The target was a DUF3284 domain-containing protein from Pseudobutyrivibrio.

Target sequence: MKISRTLTITTDEFFDYLENQLLKIANDNLDEEQEAYTNSDIQEGFCIIQNRDTDINKVELLINKYKKGEFYEATASSLTDSYRMSYLITPKDDNILVDYEQVNLNNFQAESKGFFAKLGEALYLSRMSNSLYDVERAVLKARAN

Starting binder sequence: MRSAGSDFLMPYRYPANPTPESYLAELRELLRESRENGDEEDEARLAALLPILEAAIRREEARRRR

Backbone model:
């Protein structure tokens, strides 16, 4: 599943926001005795565990590939499913083109059959679009401060 | 409560037990959000799906009653 959007922010702003949100997730889920992660930890092989206290809700996020300013790929895994996600960022003057892709690793045929399955895909595209506009708004708000 | 700032880092997961009513509720919510964002292309796409979903729900209800 793929979506592309143009955001009115810079490449550096997108990746700084991405890293800050990754660190927030990683550091909010630490054991009490662990030292906090920093931006230098964000690289291929970095692994974040969210909701580690419950096996049902536990999500593992593993960075597969990271080139700051250009590309981010990760695998999100739970008990029941696994998804590969990627962001490819292309600068466009003062803006960026954001190319997002998500692949269900349990079923490489990401296709859906029937009306309700196709409806779900259309709703997903809209949800992802809203998430990207939320990133844009958060970055623009941070500029004003 | 969801962290809105990190939703873009997590995959969308298809609901385990979707119902026609749950799809309709989600479509209406996304339509409101697309309007709020000024996303005219997405709004048009979602608005076109609304009558189609409502018709599909009515056909399914009629089929169940036979």
């Amino acid at each position: 599943m793929k979506i592309s959007r143009t955001l009115t922010i810079t490449t550096d702003e997108f990746f700084d926001y991405l890293e800050n949100q990754l660190l927030k997730i990683a550091n909010d889920n630490l054991d009490e005795e662990q030292e906090a992660y920093t931006n230098s930890d964000i690289q291929e092989g970095f692994c974040i565990i969210q909701n580690r206290d419950t096996d049902i809700n536990k999500v593992e996020l593993l960075i597969n590939k990271y080139k700051k300013g250009e590309f981010y790929e990760a695998t999100a895994s739970s008990l029941t499913d696994s998804y590969r996600m990627s962001y490819l960022i292309t600068p466009k003057d003062d803006n960026i083109l954001v190319d997002y892709e998500q692949v269900n690793l349990n079923n490489f045929q990401a296709e859906s059959k029937g009306f309700f399955a196709k409806l779900g895909e259309a709703l997903y595209l809209s949800r992802m679009s809203n998430s990207l506009y939320d990133v844009e708004r958060a970055v623009l708000k941070a500029r004003a401060n | 409560m969801r962290s809105a700032g990190s939703d873009f880092l997590m995959p969308y997961r298809y609901p385990a037990n979707p119902t026609p009513e749950s799809y309709l509720a989600e479509l209406r919510e996304l339509l409101r959000e697309s309007r709020e964002n000024g996303d005219e292309e997405d709004e048009a796409r979602l608005a076109a799906l609304l009558p189609i979903l409502e018709a599909a729900i009515r056909r399914e209800e009629a089929r169940r009653r036979r």

All structures and binding effects described here were predicted by computation, and none was measured.

## Mutant 1: Phe8Leu + Pro11Ala

In a binder loop, Phe8 nestled among target Phe14, Tyr17, Leu18, Gln21, Tyr87 and Val135, while Pro11 met target Ala76, Tyr83 and Gln102. The mutant's predicted binding paralleled that of the starting design, which remained the incumbent. Leu8 lost target Phe14 and Gln21 but kept the backbone hydrogen bond to Tyr87, and Ala11 touched only Tyr83. New polar contacts from binder Arg2 and Asp7 may have offset the thinner packing.

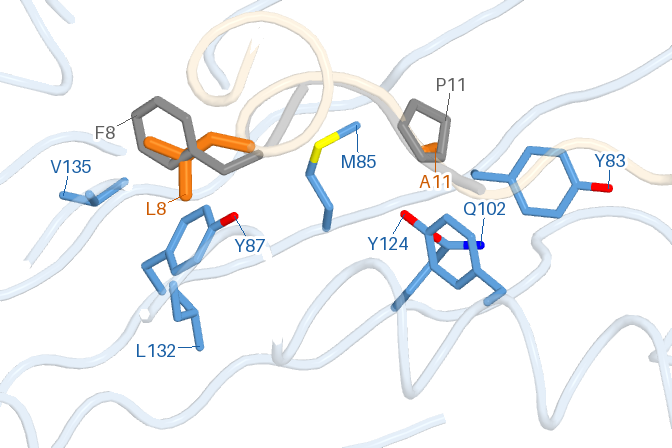
Phe8Leu + Pro11Ala near target Tyr83, Tyr87, Gln102 and Val135, with old side chains gray, new ones orange and target residues blue. Here and below, any dashes link polar atoms that lie close in one sampled model; some don't hold up in repeat predictions, and the text doesn't count them.

## Mutant 2: Tyr23Ile

Tyr23, in the binder's first helix, lay against target Phe116, Leu119, Gly120 and Leu123. The replacement was about neutral for predicted affinity and was not kept. Ile23 reached only target Phe116 and Leu119, suggesting that a smaller hydrophobic side chain sufficed here.

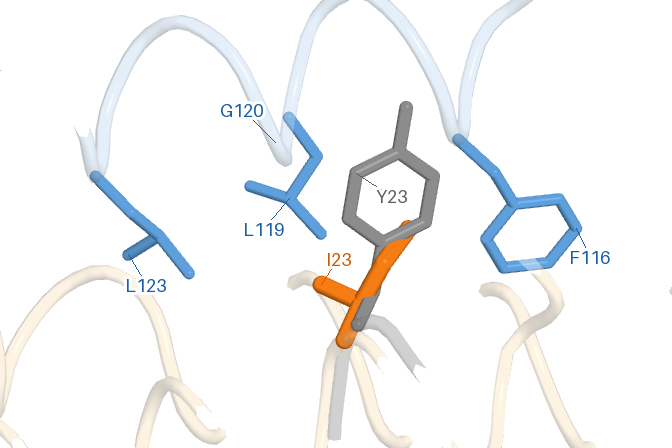
Tyr23Ile beside target Phe116, Leu119, Gly120 and Leu123.

## Mutant 3: Asn37Tyr

Asn37, at the end of the binder's first helix, hydrogen-bonded to target Asn130 and Arg137 and touched Tyr133. The sequence containing Tyr37 was predicted to bind more tightly and became the incumbent. The ring rested against all three target residues, with a new hydrogen bond to Asp134, and binder Asp39 gained one to target Tyr133. Tyrosine probably suited this helical patch by combining a broad surface with a polar tip.

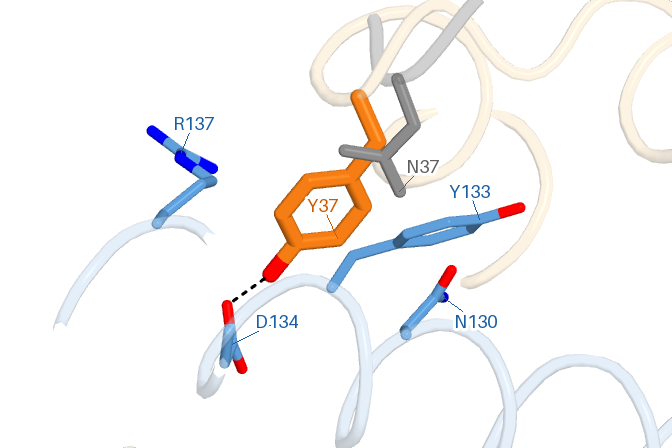
Asn37Tyr beside target Asn130, Tyr133, Asp134 and Arg137.

## Mutant 4: Ala4Asn + Phe8Leu + Arg13Lys

In the binder loop, Ala4 grazed target Asp134, Phe8 occupied its largely hydrophobic pocket, and Arg13 formed a salt bridge with target Asp81 while touching Tyr83. The binder ended up with worse predicted binding, and the incumbent stood. Asn4 made no stable contact, Leu8 covered less of the pocket, and Lys13 touched target Asp81 without the salt bridge. Since Phe8Leu had been tolerated in mutant 1, the lost bridge was a plausible cause, though it was not isolated.

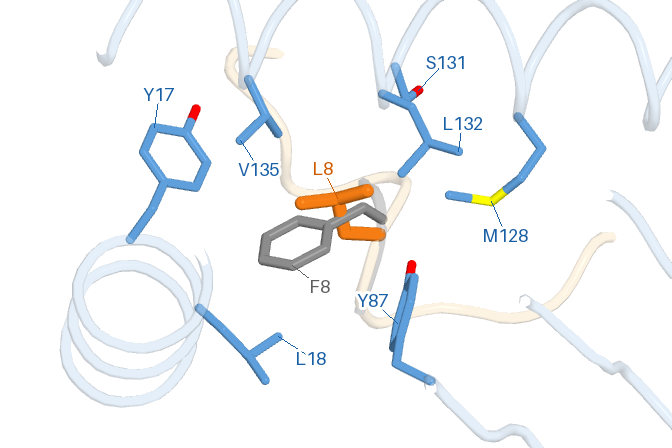
Phe8Leu among target Tyr17, Leu18, Tyr87, Ser131 and Val135.

## Mutant 5: Gly5Leu + Leu27Val

Binder Gly5, in the loop, made a backbone hydrogen bond to target Tyr17, and binder Leu27, in the first helix, contacted target Leu123. Once both replacements were made, the predicted interaction was severely undermined, and they were discarded. Leu5 had no lasting contact, Val27 only brushed target Leu123, and binder Ser6, Leu9 and Pro11 lost some packing. The loop may have needed glycine's flexibility, or valine may have been too short.

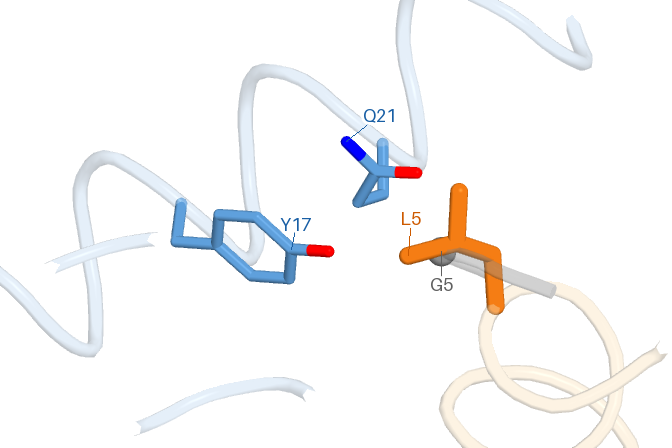
Gly5Leu near target Tyr17 and Gln21.

## Mutant 6: Arg2Leu + Tyr37Lys + Asp42Lys

Binder Arg2 had no stable contact, Tyr37 covered the patch around target Tyr133, and Asp42, in the second helix, hydrogen-bonded to target Ser126. The mutant's predicted binding fell far below the incumbent's, and it was dropped. Leu2 remained unengaged, while Lys42 hydrogen-bonded to target Ser126 and Asn130. Lys37 formed a salt bridge with target Asp134 but sat near the like-charged Arg137, and both it and binder Asp39 lost target Tyr133. Repulsion and the missing ring may have outweighed the new bonds.

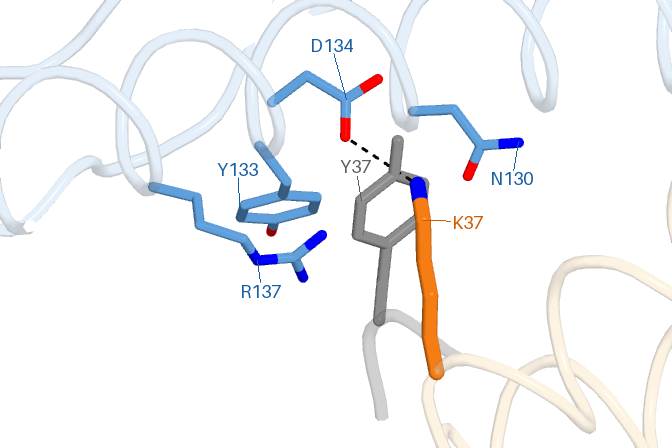
Tyr37Lys beside target Asn130, Tyr133, Asp134 and Arg137.

## Mutant 7: Tyr12Phe + Pro15Leu + Leu27Lys

In the binder loop, Tyr12 touched target Tyr124 and Arg127 and made a backbone hydrogen bond to Gln102, while Pro15 skimmed Tyr124. Binder Leu27 lay on target Leu123. The replacements sharply reduced predicted affinity and were rejected. The binder could not be placed reliably, so its new contacts were unknown. A charge facing hydrophobic surface was one possible cause, and a reshaped loop another.

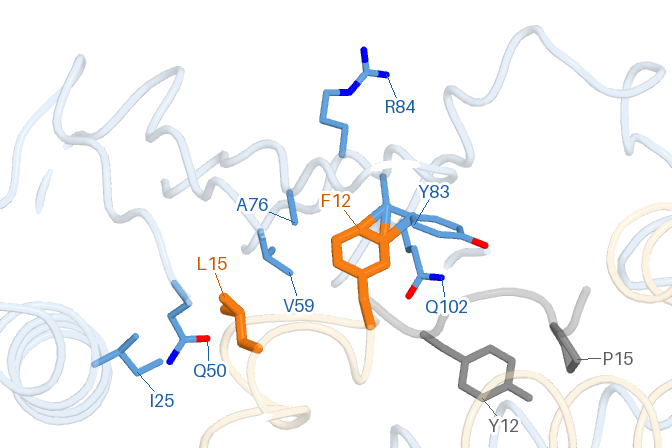
Tyr12Phe + Pro15Leu with target Ile25, Val59, Ala76, Tyr83 and Gln102.

## Mutant 8: Ala16Lys

Ala16, in the binder loop, had no persistent contact with the target. The sequence containing Lys16 was predicted to bind with essentially unchanged tightness, and the incumbent stayed. Lysine made no stable contact either, consistent with a position outside the interface.

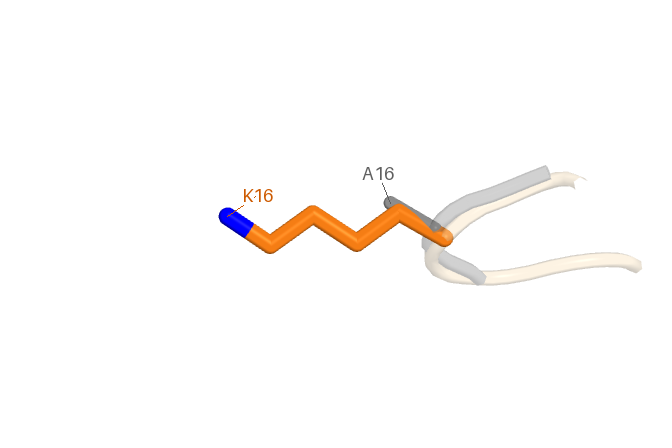
Ala16Lys, with no target residue close enough to be drawn.

## Mutant 9: Phe8Leu + Arg13Leu + Glu33Met

Binder Phe8 filled its pocket, Arg13 paired with target Asp81, and Glu33, in the first helix, hydrogen-bonded to target Asn130. With these replacements, the binder ended up with far worse predicted binding, so none was kept. Leu8 again missed target Phe14 and Gln21, Leu13 touched only Tyr83, and Met33 met Asn130 without a hydrogen bond. Removing the partners of polar target residues probably contributed, although the effects could not be separated.

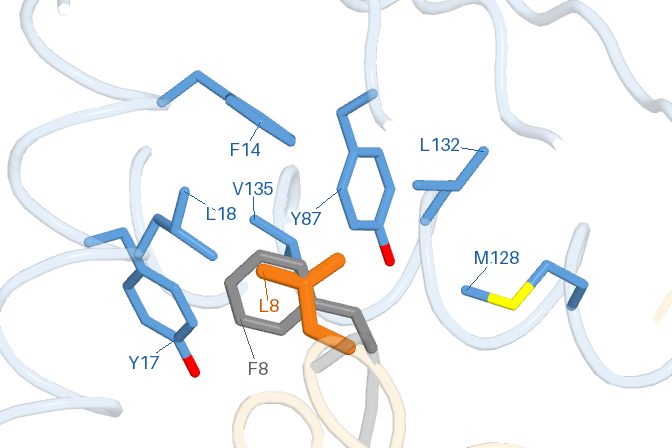
Phe8Leu among target Phe14, Tyr17, Leu18, Tyr87 and Val135.

## Mutant 10: Tyr37Val

Binder Tyr37 spanned target Asn130, Tyr133 and Arg137 and hydrogen-bonded to Asp134. Once valine was introduced, the predicted interaction was greatly weakened, and tyrosine was retained. Val37 reached only target Arg137. Unlike tyrosine or the original asparagine, its side chain could not hydrogen-bond, which, with its short reach, likely explained the loss.

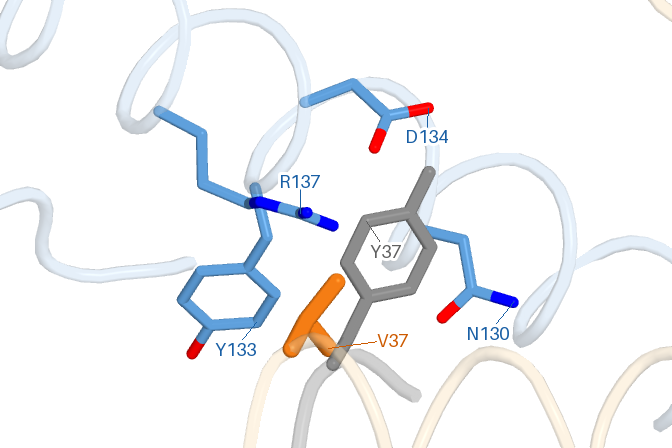
Tyr37Val beside target Asn130, Tyr133, Asp134 and Arg137.

## Mutant 11: Leu27Ile

Binder Leu27 sat against target Leu123. The mutant was predicted to underperform the incumbent by a wide margin and was set aside. Ile27 still touched target Leu123, and although binder Asp39 lost its hydrogen bond to target Tyr133, the contacts did not explain so large a drop. Branching next to the backbone, shared with the valine of mutant 5, may have fitted this helix poorly.

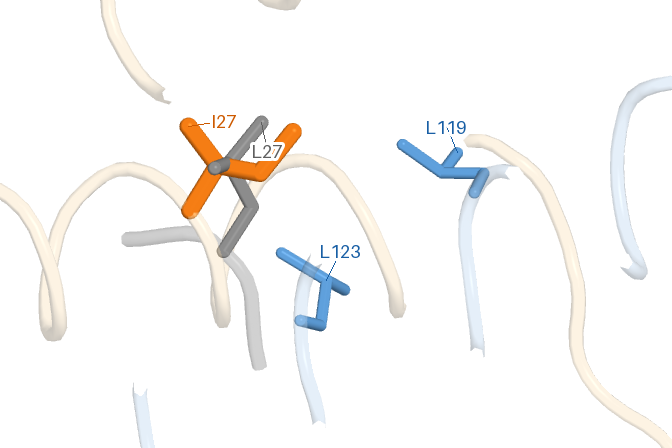
Leu27Ile beside target Leu119 and Leu123.

## Mutant 12: Glu33His

Binder Glu33 hydrogen-bonded to target Asn130. The replacement reduced predicted affinity and was not carried forward. His33 made only glancing contact with that residue. As with methionine in mutant 9, the hydrogen bond disappeared, suggesting that glutamate's flexible reach and carboxylate both mattered.

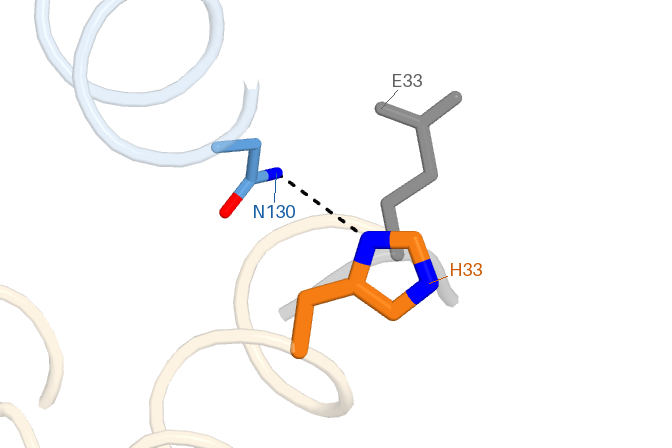
Glu33His beside target Asn130.

## Mutant 13: Ser6Ala

Ser6, in the binder loop, touched target Ile25. The sequence containing Ala6 was predicted to bind about as tightly as the incumbent, which stayed in place. Alanine lost that contact and only brushed target Gln21, so the serine hydroxyl appeared to contribute little.

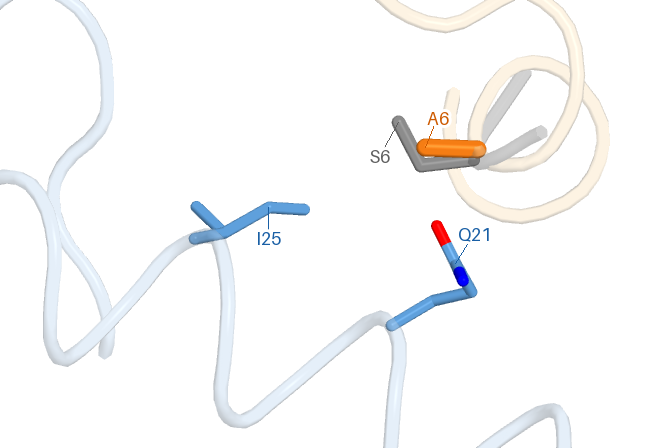
Ser6Ala near target Gln21 and Ile25.

## Mutant 14: Pro15Gly + Tyr23Phe

Binder Pro15 lightly touched target Tyr124, and binder Tyr23 lay along target Phe116, Leu119, Gly120 and Leu123. The binder ended up with weaker predicted binding, and the pair was dropped. Phe23 kept all of tyrosine's contacts, whereas Gly15 had no stable ones, and binder Gly5 and Ser6 lost their holds on target Tyr17 and Ile25. A loop loosened by removing proline was the likelier cause, but it was not tested alone.

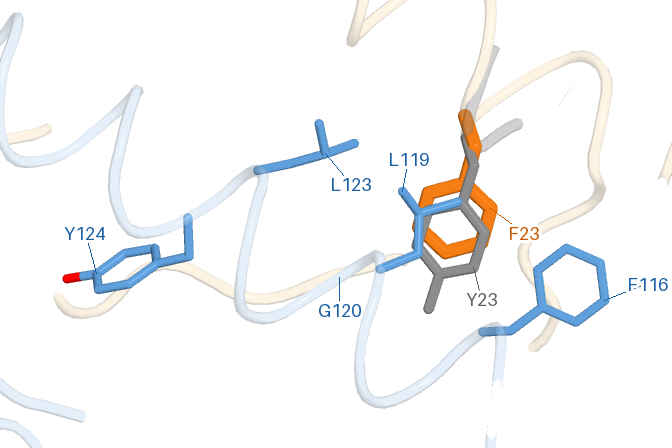
Tyr23Phe beside target Phe116, Leu119, Gly120 and Leu123.

## Mutant 15: Tyr23Leu + Leu30Ala + Asp42Ser

Binder Tyr23 covered the patch around target Phe116 and Leu119, binder Leu30 contacted target Leu123, Ser126 and Arg127, and binder Asp42 hydrogen-bonded to target Ser126. Once all three were replaced, the predicted interaction was strengthened, and this mutant became the incumbent. Leu23 kept target Phe116 and Leu119, Ala30 grazed Leu123 and Ser126, and Ser42 touched Ser126 and hydrogen-bonded to Arg5. Binder Leu27 also gained target Leu119. Smaller side chains may have let the helices settle more favorably, but no single replacement could be credited.

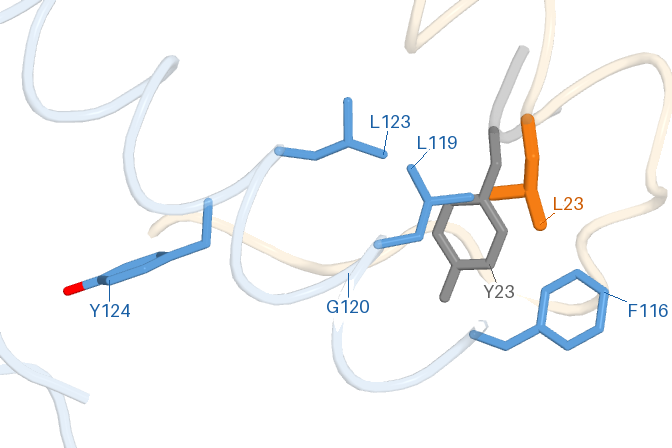
Tyr23Leu beside target Phe116, Leu119, Gly120 and Leu123.

## Mutant 16: Leu49Met + Ile52Glu

In the binder's second helix, Leu49 touched target Phe115 and Leu119, and Ile52 touched Phe115. The mutant was predicted to outperform the incumbent and replaced it. Met49 kept both contacts and added target Lys118, while Glu52 still lay against Phe115. Binder Leu46 and Leu53 gained target Leu123 and Leu119, respectively. Methionine's reach may have improved the fit, or glutamate may have complemented target Lys118, although no salt bridge appeared.

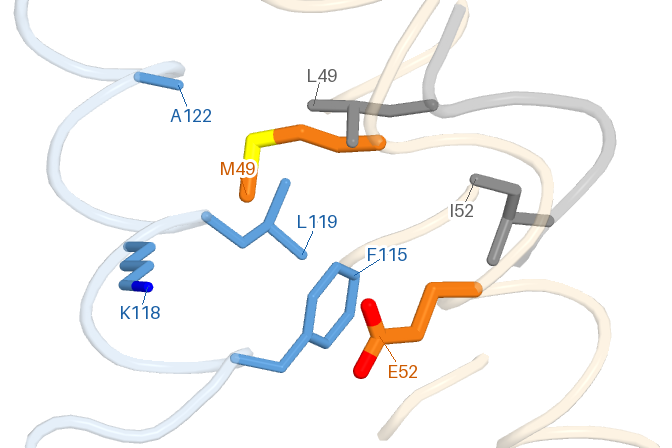
Leu49Met + Ile52Glu beside target Phe115, Lys118, Leu119 and Ala122.

## Mutant 17: Glu33Asp + Tyr37Ser

Binder Glu33 hydrogen-bonded to target Asn130, and binder Tyr37 covered target Asn130, Tyr133, Asp134 and Arg137. The replacements lowered predicted affinity and were not adopted. Ser37 kept the hydrogen bond to target Asp134 but none of the ring's packing. Asp33 left target Asn130 for a salt bridge with Arg127, and binder Glu26 and Asp39 lost their bridges to target Arg127 and Arg5. The rearranged polar network apparently did not make up for these losses.

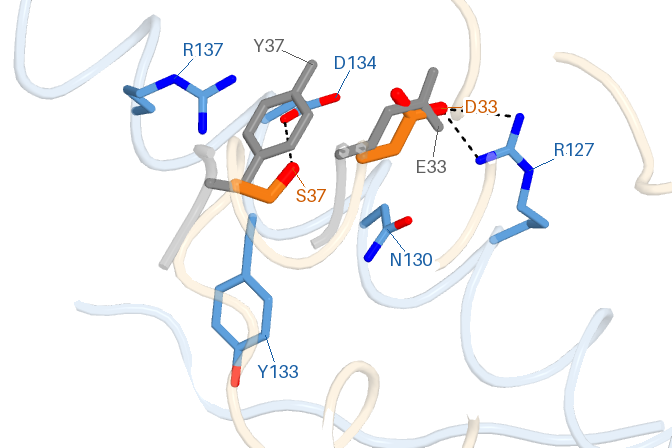
Glu33Asp + Tyr37Ser near target Arg127, Asn130, Tyr133, Asp134 and Arg137, with the old binder laid onto the new pose.

## Final design and target preferences

The best design was mutant 16, carrying Tyr23Leu + Leu30Ala + Asn37Tyr + Asp42Ser + Leu49Met + Ile52Glu. It was predicted to bind far better than the starting design, with a confidently modelled interface.

Final binder sequence: MRSAGSDFLMPYRYPANPTPESLLAELREALRESREYGDEESEARLAAMLPELEAAIRREEARRRR

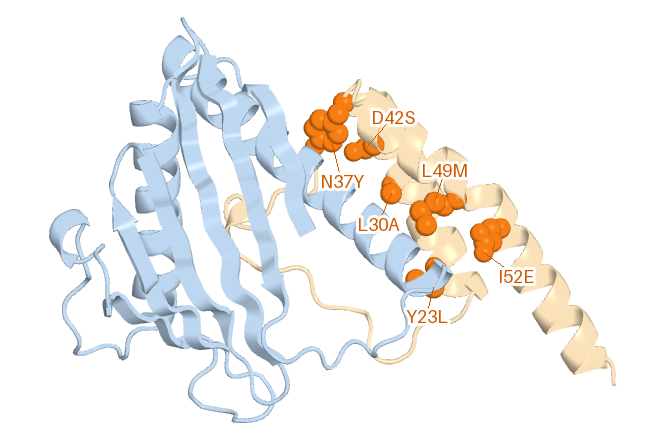
The final complex, with the target pale blue, the binder pale orange and side chains that differ from the start as orange spheres.

In the binder loop, the predictions favored keeping a large hydrophobic residue at position 8, near target Tyr17, Leu18 and Tyr87, and Arg13 opposite target Asp81. Every mutant that changed Gly5, Tyr12, Arg13 or Pro15 fared worse, though always with other replacements present. Binder positions 6 and 16 tolerated the changes tried.

Along the target helix bearing Phe115, Phe116, Leu119 and Leu123, the predictions favored hydrophobic binder residues: Leu23, Leu27, Leu46, Met49 and Leu53, with Glu52 alongside. Position 23 did not need a ring, and small residues at 30 and 42 were favored together with Leu23. Position 27 appeared to need leucine, since even isoleucine was costly.

At that helix's polar end, the predictions favored binder Glu33 facing target Asn130 and, most clearly, binder Tyr37 lying across target Tyr133 and Arg137 while hydrogen-bonding to Asp134. They argued against losing the hydrogen bond at position 33, and against valine or, less certainly, lysine or serine at position 37.